Biochemist: The target is the bacterial toxin HigB-2: MIVFRVFIELPSFLKSWTKIGLSEEDLWELEDFLAENPESGDTVAGTGGLRKIRWAAKGRGKRGGARVCYVDFVRREKLYSIAAYSKNEKSDISPEEKAQIKKLIDQLK

The starting antibody Fv, with heavy chain (HC) and light chain (LC) each numbered sequentially, is: VH: EVQLQESGPSLVKPSQTLSLTCSVTGVKVTAYDLNWIRKFPGNKFEYMGYIDPPGNTDYNPSLKSRISFTRDTSKNQFYLKLNSVTTEDTATYYCAIIKKFIWGAGTTVTVSS VL: DVVMTQSPVSLPVSLGDQASISCRSSQSITENSWDPYLHWFLQKPGQSPKLLIYKISNRHSGVPDRFSGSGSGTDFTFKISRVEAEDLGVYFCFQDNGDTLTFGGGTKLEIK

Predicted structure:
């Protein structure tokens, strides 16, 4: 099924993306992938639709990878990039972070 | 339904190159990390490595530079090439999407004179 | 390198018995939601592996509740509360630390 998507990056996502050392071209690769595979990320329980995915841009391999959180509003044809983390930043999303993300997602609906 | 099917020769001579094909149906070959895993006689599994959606590869160090993975997006196929085989490469070879725990049925390769 | 040591190698049982399989890792396996860690699967001759337990203790969809997993750190256990004929085959643990997968040596569950 082909569904058009508008990609919206939150300001905090973009700051983290740059801090991890990823380029605008790397972001376009992720977005091209998610346009074709919006359900590839795992759902995160208790967040109202957040998905998470491990992403490594072409040519970066393990060292250049990111942990990406996004939400896909299929009916609105919008995909929001919520958060990005380096491999070394976090081991998991805390319950407090999940609650904050749920509030944000509910506002975006 | 996502399905994986391995194919290739059942017999390869020592010093030759083993080439295997994984045919992917139900998703694009670029949708998930694709993996090769082999099972030796005696139930010993060995992870061989993966190719990710953008095309980055990562191989088990024990296979050094003998191994390479490629894909053909038009045929929706994923390939293994293993150079300079010996009898110790005799195994059943599987392609897999580990994230969803989907494996092929495997293809048995014997390396023998 | 994480080495997985699985025991026993062979487990003869009578139908209806409880079965218990052990898996020990050379390094502590930590929980996190980004990297899958310790799992159990069954393989029957000529068939693809079938996932039973993921992330130590979670049953995969469609797996009967007579199957269970437990453990932490370096010591992990898989149990079948009442063995049925369809349960025969070779059981494996494996770990996925995000970089590579390593597998236990397998346990053949067979009828006495």
């Amino acid at each position: 099924m082909i569904v058009f998507r508008v990609f919206i990056e939150l300001p905090s996502f973009l700051k983290s993306w740059t801090k991890i050392g990823l380029s605008e071209e790397d972001l376009w690769e992720l977005e091209d992938f998610l346009a074709e595979n919006p359900e590839s990320g795992d759902t995160v329980a208790g967040t109202g639709g957040l998905r998470k995915i491990r992403w490594a841009a072409k040519g970066r391999g393990k060292r250049g990878g990111a942990r990406v959180c996004y939400v896909d509003f299929v009916r609105r044809e919008k995909l929001y990039s919520i958060a990005a983390y380096s491999k070394n930043e976090k081991s998991d999303i805390s319950p407090e972070e999940k609650a904050q993300i749920k509030k944000l997602i509910d506002q975006l609906k | 339904e996502v399905q994986l099917q391995e194919s290739g020769p059942s017999l390869v001579k020592p010093s030759q190159t083993l080439s295997l094909t994984c045919s992917v149906t139900g998703v694009k070959v670029t949708a998930y990390d694709l993996n090769w895993i082999r099972k030796f006689p005696g139930n010993k599994f060995e992870y061989m490595g993966y190719i990710d959606p953008p095309g980055n590869t990562d191989y088990n160090p024990s296979l050094k530079s003998r191994i390479s993975f490629t894909r053909d997006t038009s045929k929706n196929q994923f390939y293994l090439k293993l150079n300079s085989v010996t009898t110790e490469d005799t195994a059943t070879y599987y392609c897999a999407i580990i994230k969803k725990f989907i494996w092929g049925a495997g293809t048995t390769v014997t390396v023998s004179s | 390198d994480v080495v997985m040591t699985q025991s026993p190698v062979s487990l003869p049982v009578s139908l209806g018995d409880q079965a218990s399989i052990s898996c020990r890792s050379s390094q502590s396996i930590t929980e996190n939601s980004w990297d899958p860690y310790l799992h159990w699967f069954l393989q029957k001759p000529g068939q693809s592996p079938k996932l039973l337990i993921y992330k130590i203790s979670n049953r995969h969809s469609g797996v009967p509740d007579r199957f269970s997993g437990s453990g932490s750190g370096t010591d992990f256990t898989f149990k079948i509360s009442r063995v049925e004929a369809e349960d025969l085959g070779v059981y494996f643990c494996f770990q996925d630390n995000g970089d590579t997968l390593t597998f236990g040596g397998g346990t053949k569950l067979e009828i006495k």

Structural biologist: All structures and effects on binding here are computed predictions, not measurements.

Biochemist: The first trial puts asparagine in place of LC Pro36 and phenylalanine in place of LC Tyr37, both in CDR-L1 and neither in steady contact with the target. What happens to binding?

Structural biologist: It is predicted to improve, so this becomes the reference. Neither new residue makes steady contact either; the effect may come through loop shape.

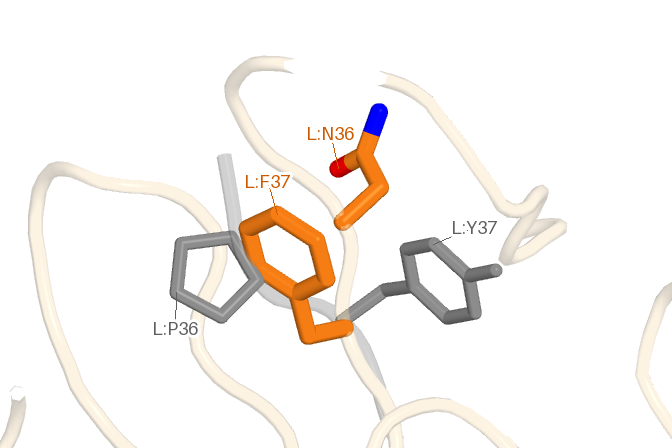
Asparagine in place of LC Pro36 and phenylalanine in place of LC Tyr37, with old side chains gray, new ones orange and no target residue (blue in other close-ups) near enough to draw. Dashes in these pictures mark polar contacts in a single prediction; the text goes by what most predictions agree on, which may be fewer bonds.

Biochemist: Next come asparagine in place of HC Lys99, in CDR-H3, and isoleucine in place of LC Trp34, in CDR-L1. The lysine has no steady partner, while the tryptophan lies against target Lys52, Arg54, Arg67, Cys69 and Tyr85. Is binding lower or higher?

Structural biologist: Higher in the prediction, and both substitutions carry forward. The pose shifts: HC Asn99 hydrogen-bonds to target Ser40 and Asp42, and HC Asp33 gains a salt bridge with target Arg54. LC Ile34 nestles against target Tyr85 and the Lys90–Ile93 loop, making backbone hydrogen bonds with Lys52 and Ser91. The smaller side chain may allow this closer approach, though the substitutions share the credit.

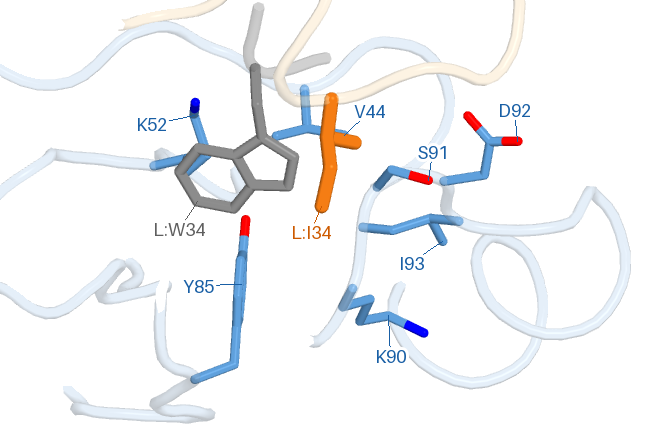
Isoleucine in place of LC Trp34, with target Lys52, Tyr85, Ser91 and Ile93.

Biochemist: Take leucine in place of HC Tyr50, which rests on target Arg54, with arginine in place of LC Asp99, the CDR-L3 partner in a salt bridge with target Lys87. Does this variant bind less or more avidly?

Structural biologist: Far less avidly, by prediction, so the reference stays. No reliable pose emerges. Losing the aromatic ring or reversing the charge could each be responsible.

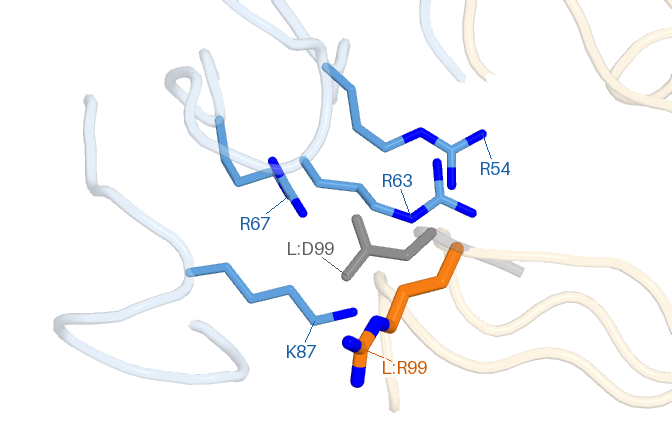
Arginine in place of LC Asp99, with target Arg54, Arg63, Arg67 and Lys87.

Biochemist: With only arginine in place of LC Asp99, the partner of target Lys87, does the variant retain, exceed or fall short of the reference's binding?

Structural biologist: It is predicted to fall far short, again without a trustworthy pose. The charge reversal alone is enough, probably because it brings a positive side chain to a patch rich in lysine and arginine.

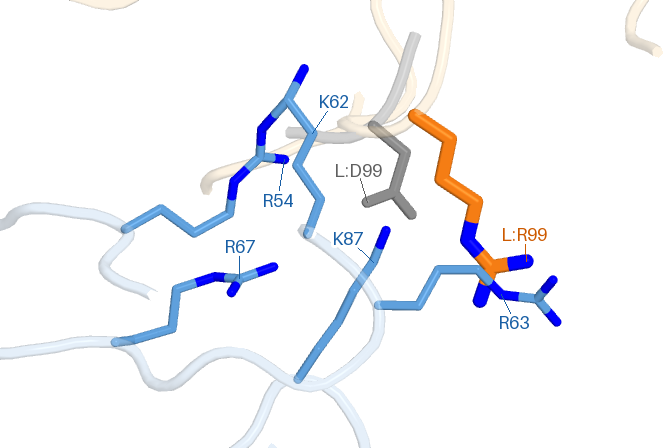
Arginine in place of LC Asp99, with target Lys62, Arg63, Arg67 and Lys87.

Biochemist: In CDR-H2, we have isoleucine in place of HC Thr57, which has no steady contact, and tyrosine in place of HC Asp58, which touches target Lys62. Briefly, how does binding change?

Structural biologist: They sharply erode modelled binding and are dropped. Neither new residue holds on to the target. Removing a negative charge beside target Lys62 is a plausible cost, but the isoleucine may contribute.

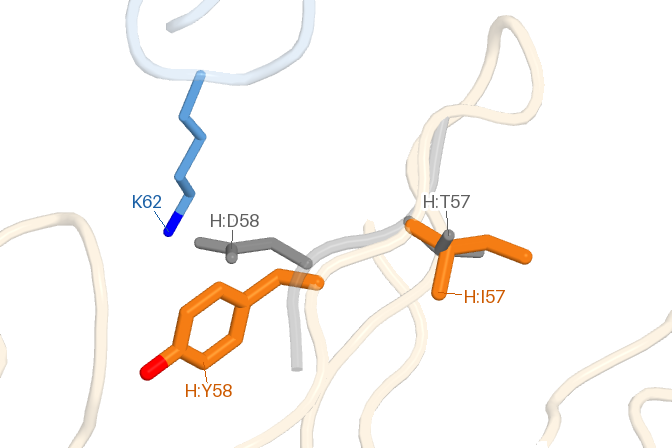
Isoleucine in place of HC Thr57 and tyrosine in place of HC Asp58, with target Lys62.

Biochemist: HC Tyr32, in CDR-H1, leans on target Ser40, and LC Ser33 hydrogen-bonds to target Ser91 and Asp92. What happens with serine in place of HC Tyr32 and proline in place of LC Ser33?

Structural biologist: Predicted binding gets much weaker, with no dependable pose. Proline lacks both a hydroxyl and a backbone NH, so it likely disrupts those hydrogen bonds, while serine offers less packing surface than tyrosine. We keep the reference.

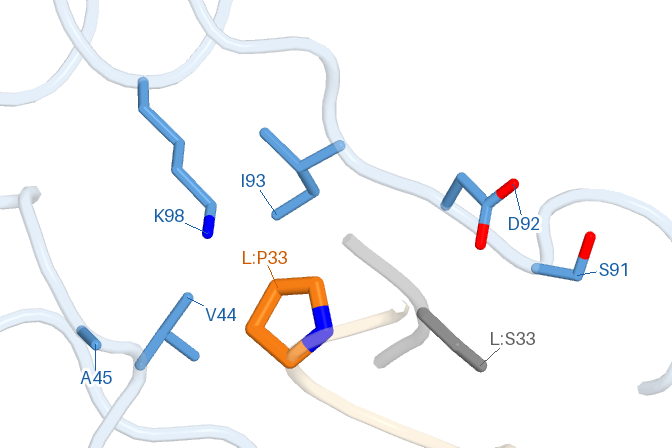
Proline in place of LC Ser33, laid onto the earlier pose, with target Ser91, Asp92 and Ile93.

Biochemist: Now take leucine in place of HC Pro54, which sits against target Trp55 and Lys58, and glutamate in place of LC Gly98, whose backbone hydrogen-bonds to target Arg54. Lower or higher?

Structural biologist: Lower, as computed, so neither is kept. The leucine keeps proline's contacts and adds target Ala57, and the glutamate forms salt bridges with target Lys52 and Arg67. However, LC Thr30, Asn32 and Ser33 lose hydrogen bonds to the target's Ser91–Ile93 stretch, which may outweigh the gains.

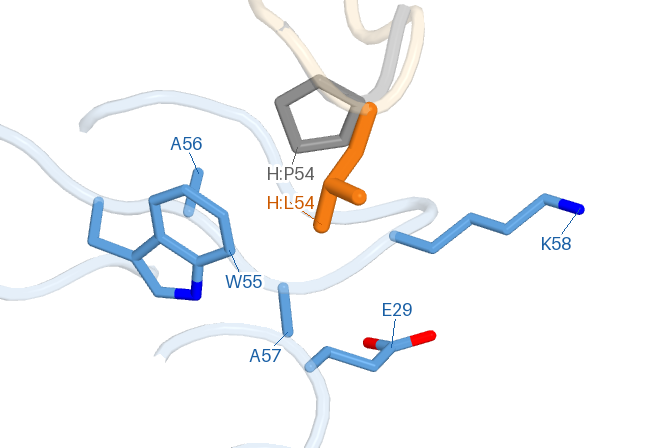
Leucine in place of HC Pro54, with target Trp55, Ala57 and Lys58.

Biochemist: What about threonine in place of HC Asp33, which pairs with target Arg54, and phenylalanine in place of LC Ile34, which lies along target Tyr85 and Lys90–Ile93? Less or more avid?

Structural biologist: Much less avid in the model, leaving the reference unchanged. Threonine cannot form the salt bridge. The phenylalanine leaves the target loop for Lys52, Arg67 and Cys69, much where tryptophan sat. Either change could be costly.

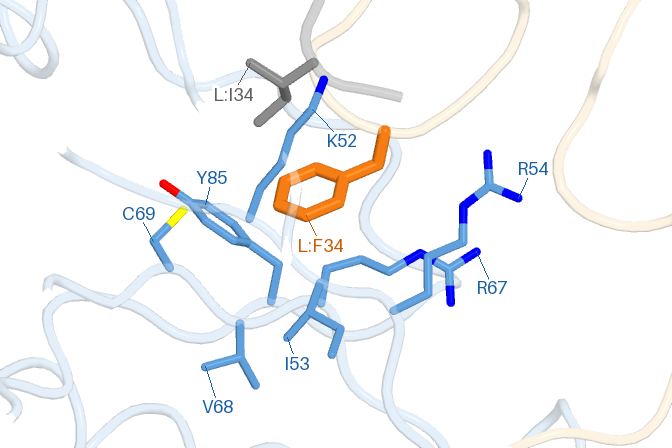
Phenylalanine in place of LC Ile34, with target Lys52, Arg67, Cys69 and Tyr85.

Biochemist: Another trial combines phenylalanine in place of that same LC Ile34 with asparagine in place of HC Gly55, which only grazes target Lys58. How does it compare with the reference?

Structural biologist: Its predicted binding falls far short, so it is set aside. The asparagine finds no steady partner, and the ring again settles by target Arg67 and Cys69. The pose shifts, and HC Asp33 loses target Arg54. That casts suspicion on phenylalanine, although it is never tested alone.

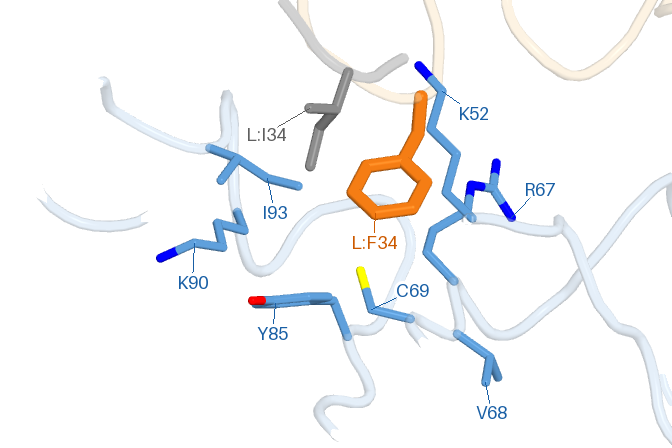
Phenylalanine in place of LC Ile34, with target Lys52, Arg67, Cys69, Tyr85 and Ile93.

Biochemist: HC Tyr50 contacts target Arg54, and HC Pro53 contacts target Phe33. How does leucine in place of each change binding?

Structural biologist: The pair greatly erodes predicted binding, and no convincing pose is found. Leucine may replace neither tyrosine's flat face against arginine nor proline's restraint on CDR-H2. The reference stands.

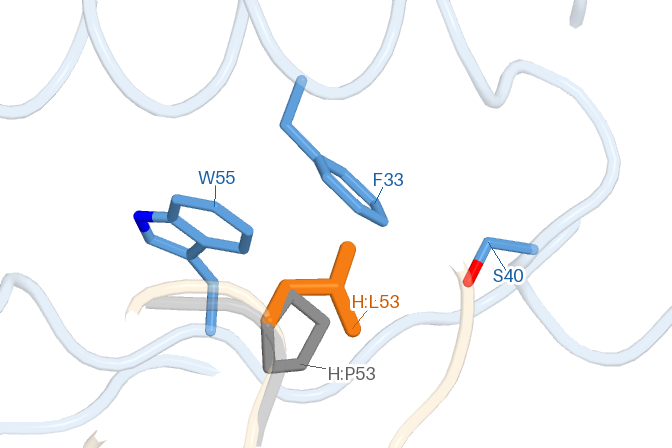
Leucine in place of HC Pro53, laid onto the earlier pose, with target Phe33, Ser40 and Trp55.

Biochemist: What happens with just tyrosine in place of LC Phe37, which has no steady target contact?

Structural biologist: Binding is expected to get much weaker, so phenylalanine stays. The tyrosine makes no steady contact either, yet LC Asn32 and Ile34 lose backbone hydrogen bonds to target Ile93 and Ser91, respectively. The added hydroxyl may disturb how CDR-L1 sits.

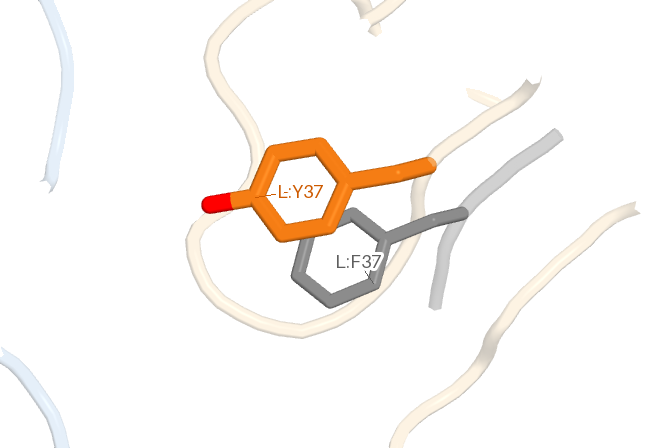
Tyrosine in place of LC Phe37, with no target residue near enough to draw.

Biochemist: HC Pro54 touches target Trp55 and Lys58, and HC Asn56 hydrogen-bonds to the backbone of target Ala56, Ala57 and Gly59. Is binding lower or higher with isoleucine in place of the proline and glycine in place of the asparagine?

Structural biologist: Far lower, the prediction says, and the pose is uncertain. Glycine has no amide side chain to make those bonds, and both substitutions could loosen the loop. Neither carries forward.

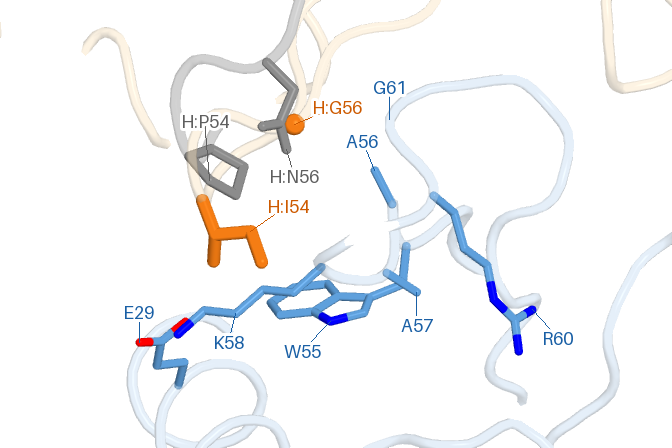
Isoleucine in place of HC Pro54 and glycine in place of HC Asn56, with target Trp55, Ala56, Ala57 and Lys58.

Biochemist: HC Phe101, in CDR-H3, has no steady target contact. With leucine in its place, is binding less or more avid?

Structural biologist: More avid, by prediction, making this the new reference. The leucine has no steady contact itself, but LC Ile34 gains target Val44 and LC Asp35 hydrogen-bonds to target Tyr85, while LC Ser33 loses its bond to target Asp92. A subtle repacking between the antibody chains might be responsible.

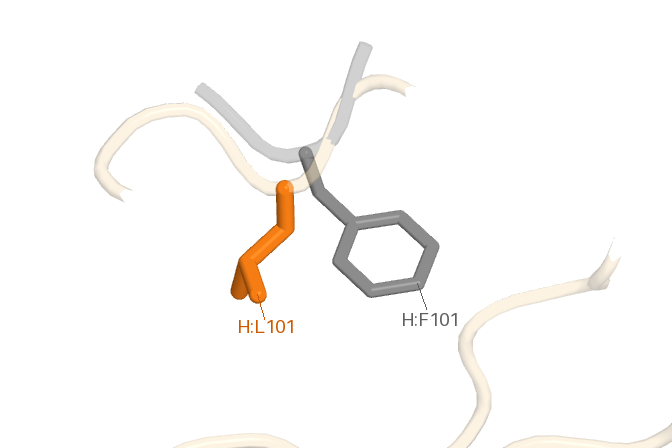
Leucine in place of HC Phe101, with no target residue near enough to draw.

Biochemist: Consider lysine in place of HC Asn99, which hydrogen-bonds to target Ser40, and tryptophan in place of LC Ile34, which touches target Val44, Tyr85 and Ile93. Does this retain, exceed or fall short of the reference?

Structural biologist: Computed binding falls short, so the reference holds. The lysine keeps target Ser40 and adds a salt bridge with Asp42. But the tryptophan returns to the target strands around Lys52 and Arg67, the backbone bond to Ser91 disappears, and HC Asp33 loses target Arg54. Bulk at LC position 34 again seems the likelier problem.

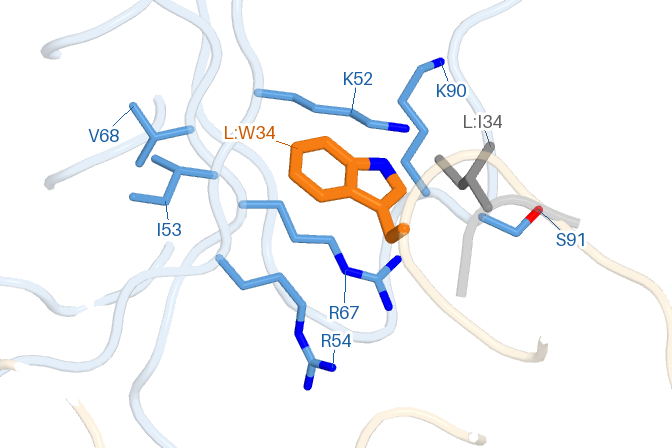
Tryptophan in place of LC Ile34, with target Lys52, Arg54, Arg67 and Ser91.

Biochemist: LC Phe37 now just brushes target Asp42. What does leucine in its place do?

Structural biologist: It severely erodes predicted binding and is not kept. Leucine makes no steady contact, and LC Thr30, Asn32 and Ile34 lose target Asp92, Ile93 and Val44, respectively. Since tyrosine also fares poorly, an unsubstituted aromatic ring seems to support this loop best.

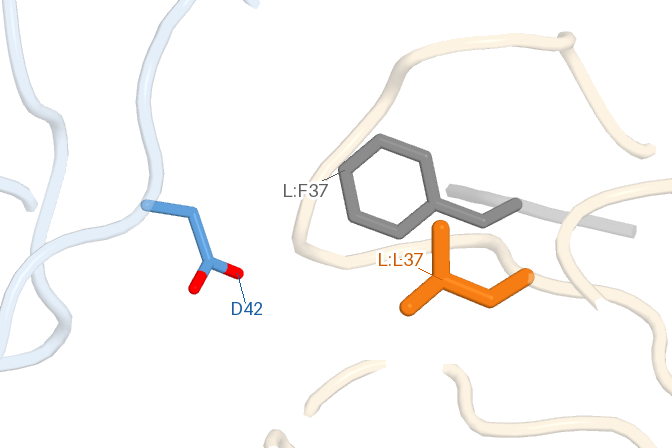
Leucine in place of LC Phe37, with target Asp42.

Biochemist: Which design is best overall?

Structural biologist: The one with HC Asn99 and Leu101 and LC Ile34, Asn36 and Phe37. It is predicted to bind far better than the start, with a confidently modelled interface: VH: EVQLQESGPSLVKPSQTLSLTCSVTGVKVTAYDLNWIRKFPGNKFEYMGYIDPPGNTDYNPSLKSRISFTRDTSKNQFYLKLNSVTTEDTATYYCAIINKLIWGAGTTVTVSS VL: DVVMTQSPVSLPVSLGDQASISCRSSQSITENSIDNFLHWFLQKPGQSPKLLIYKISNRHSGVPDRFSGSGSGTDFTFKISRVEAEDLGVYFCFQDNGDTLTFGGGTKLEIK

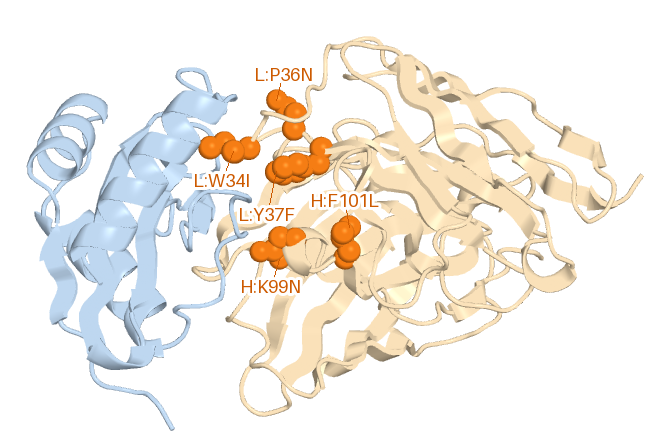
The final complex, with the target pale blue, the binder pale orange and side chains that differ from the start as orange spheres.

Biochemist: What does this target want from a binder?

Structural biologist: The predictions favor acidic side chains facing its basic residues: LC Asp99 at target Lys87, HC Asp33 at Arg54, HC Asp58 at Lys62, and LC Asp35 at Lys52 and Arg67. They favor a compact hydrophobic residue at LC 34, with neighboring polar residues hydrogen-bonding to target Ser91–Ile93, supported by LC Phe37. On the HC, the favored design has Pro53 and Pro54 against target Phe33 and Trp55, Asn56 and Asn99 bonding to target backbone, and leucine at 101.

They argue against arginine at LC 99 and tyrosine or leucine at LC 37. Paired substitutions also suggest avoiding large aromatics at LC 34, proline at LC 33, and new salt bridges that come at the expense of CDR-L1's hydrogen bonds.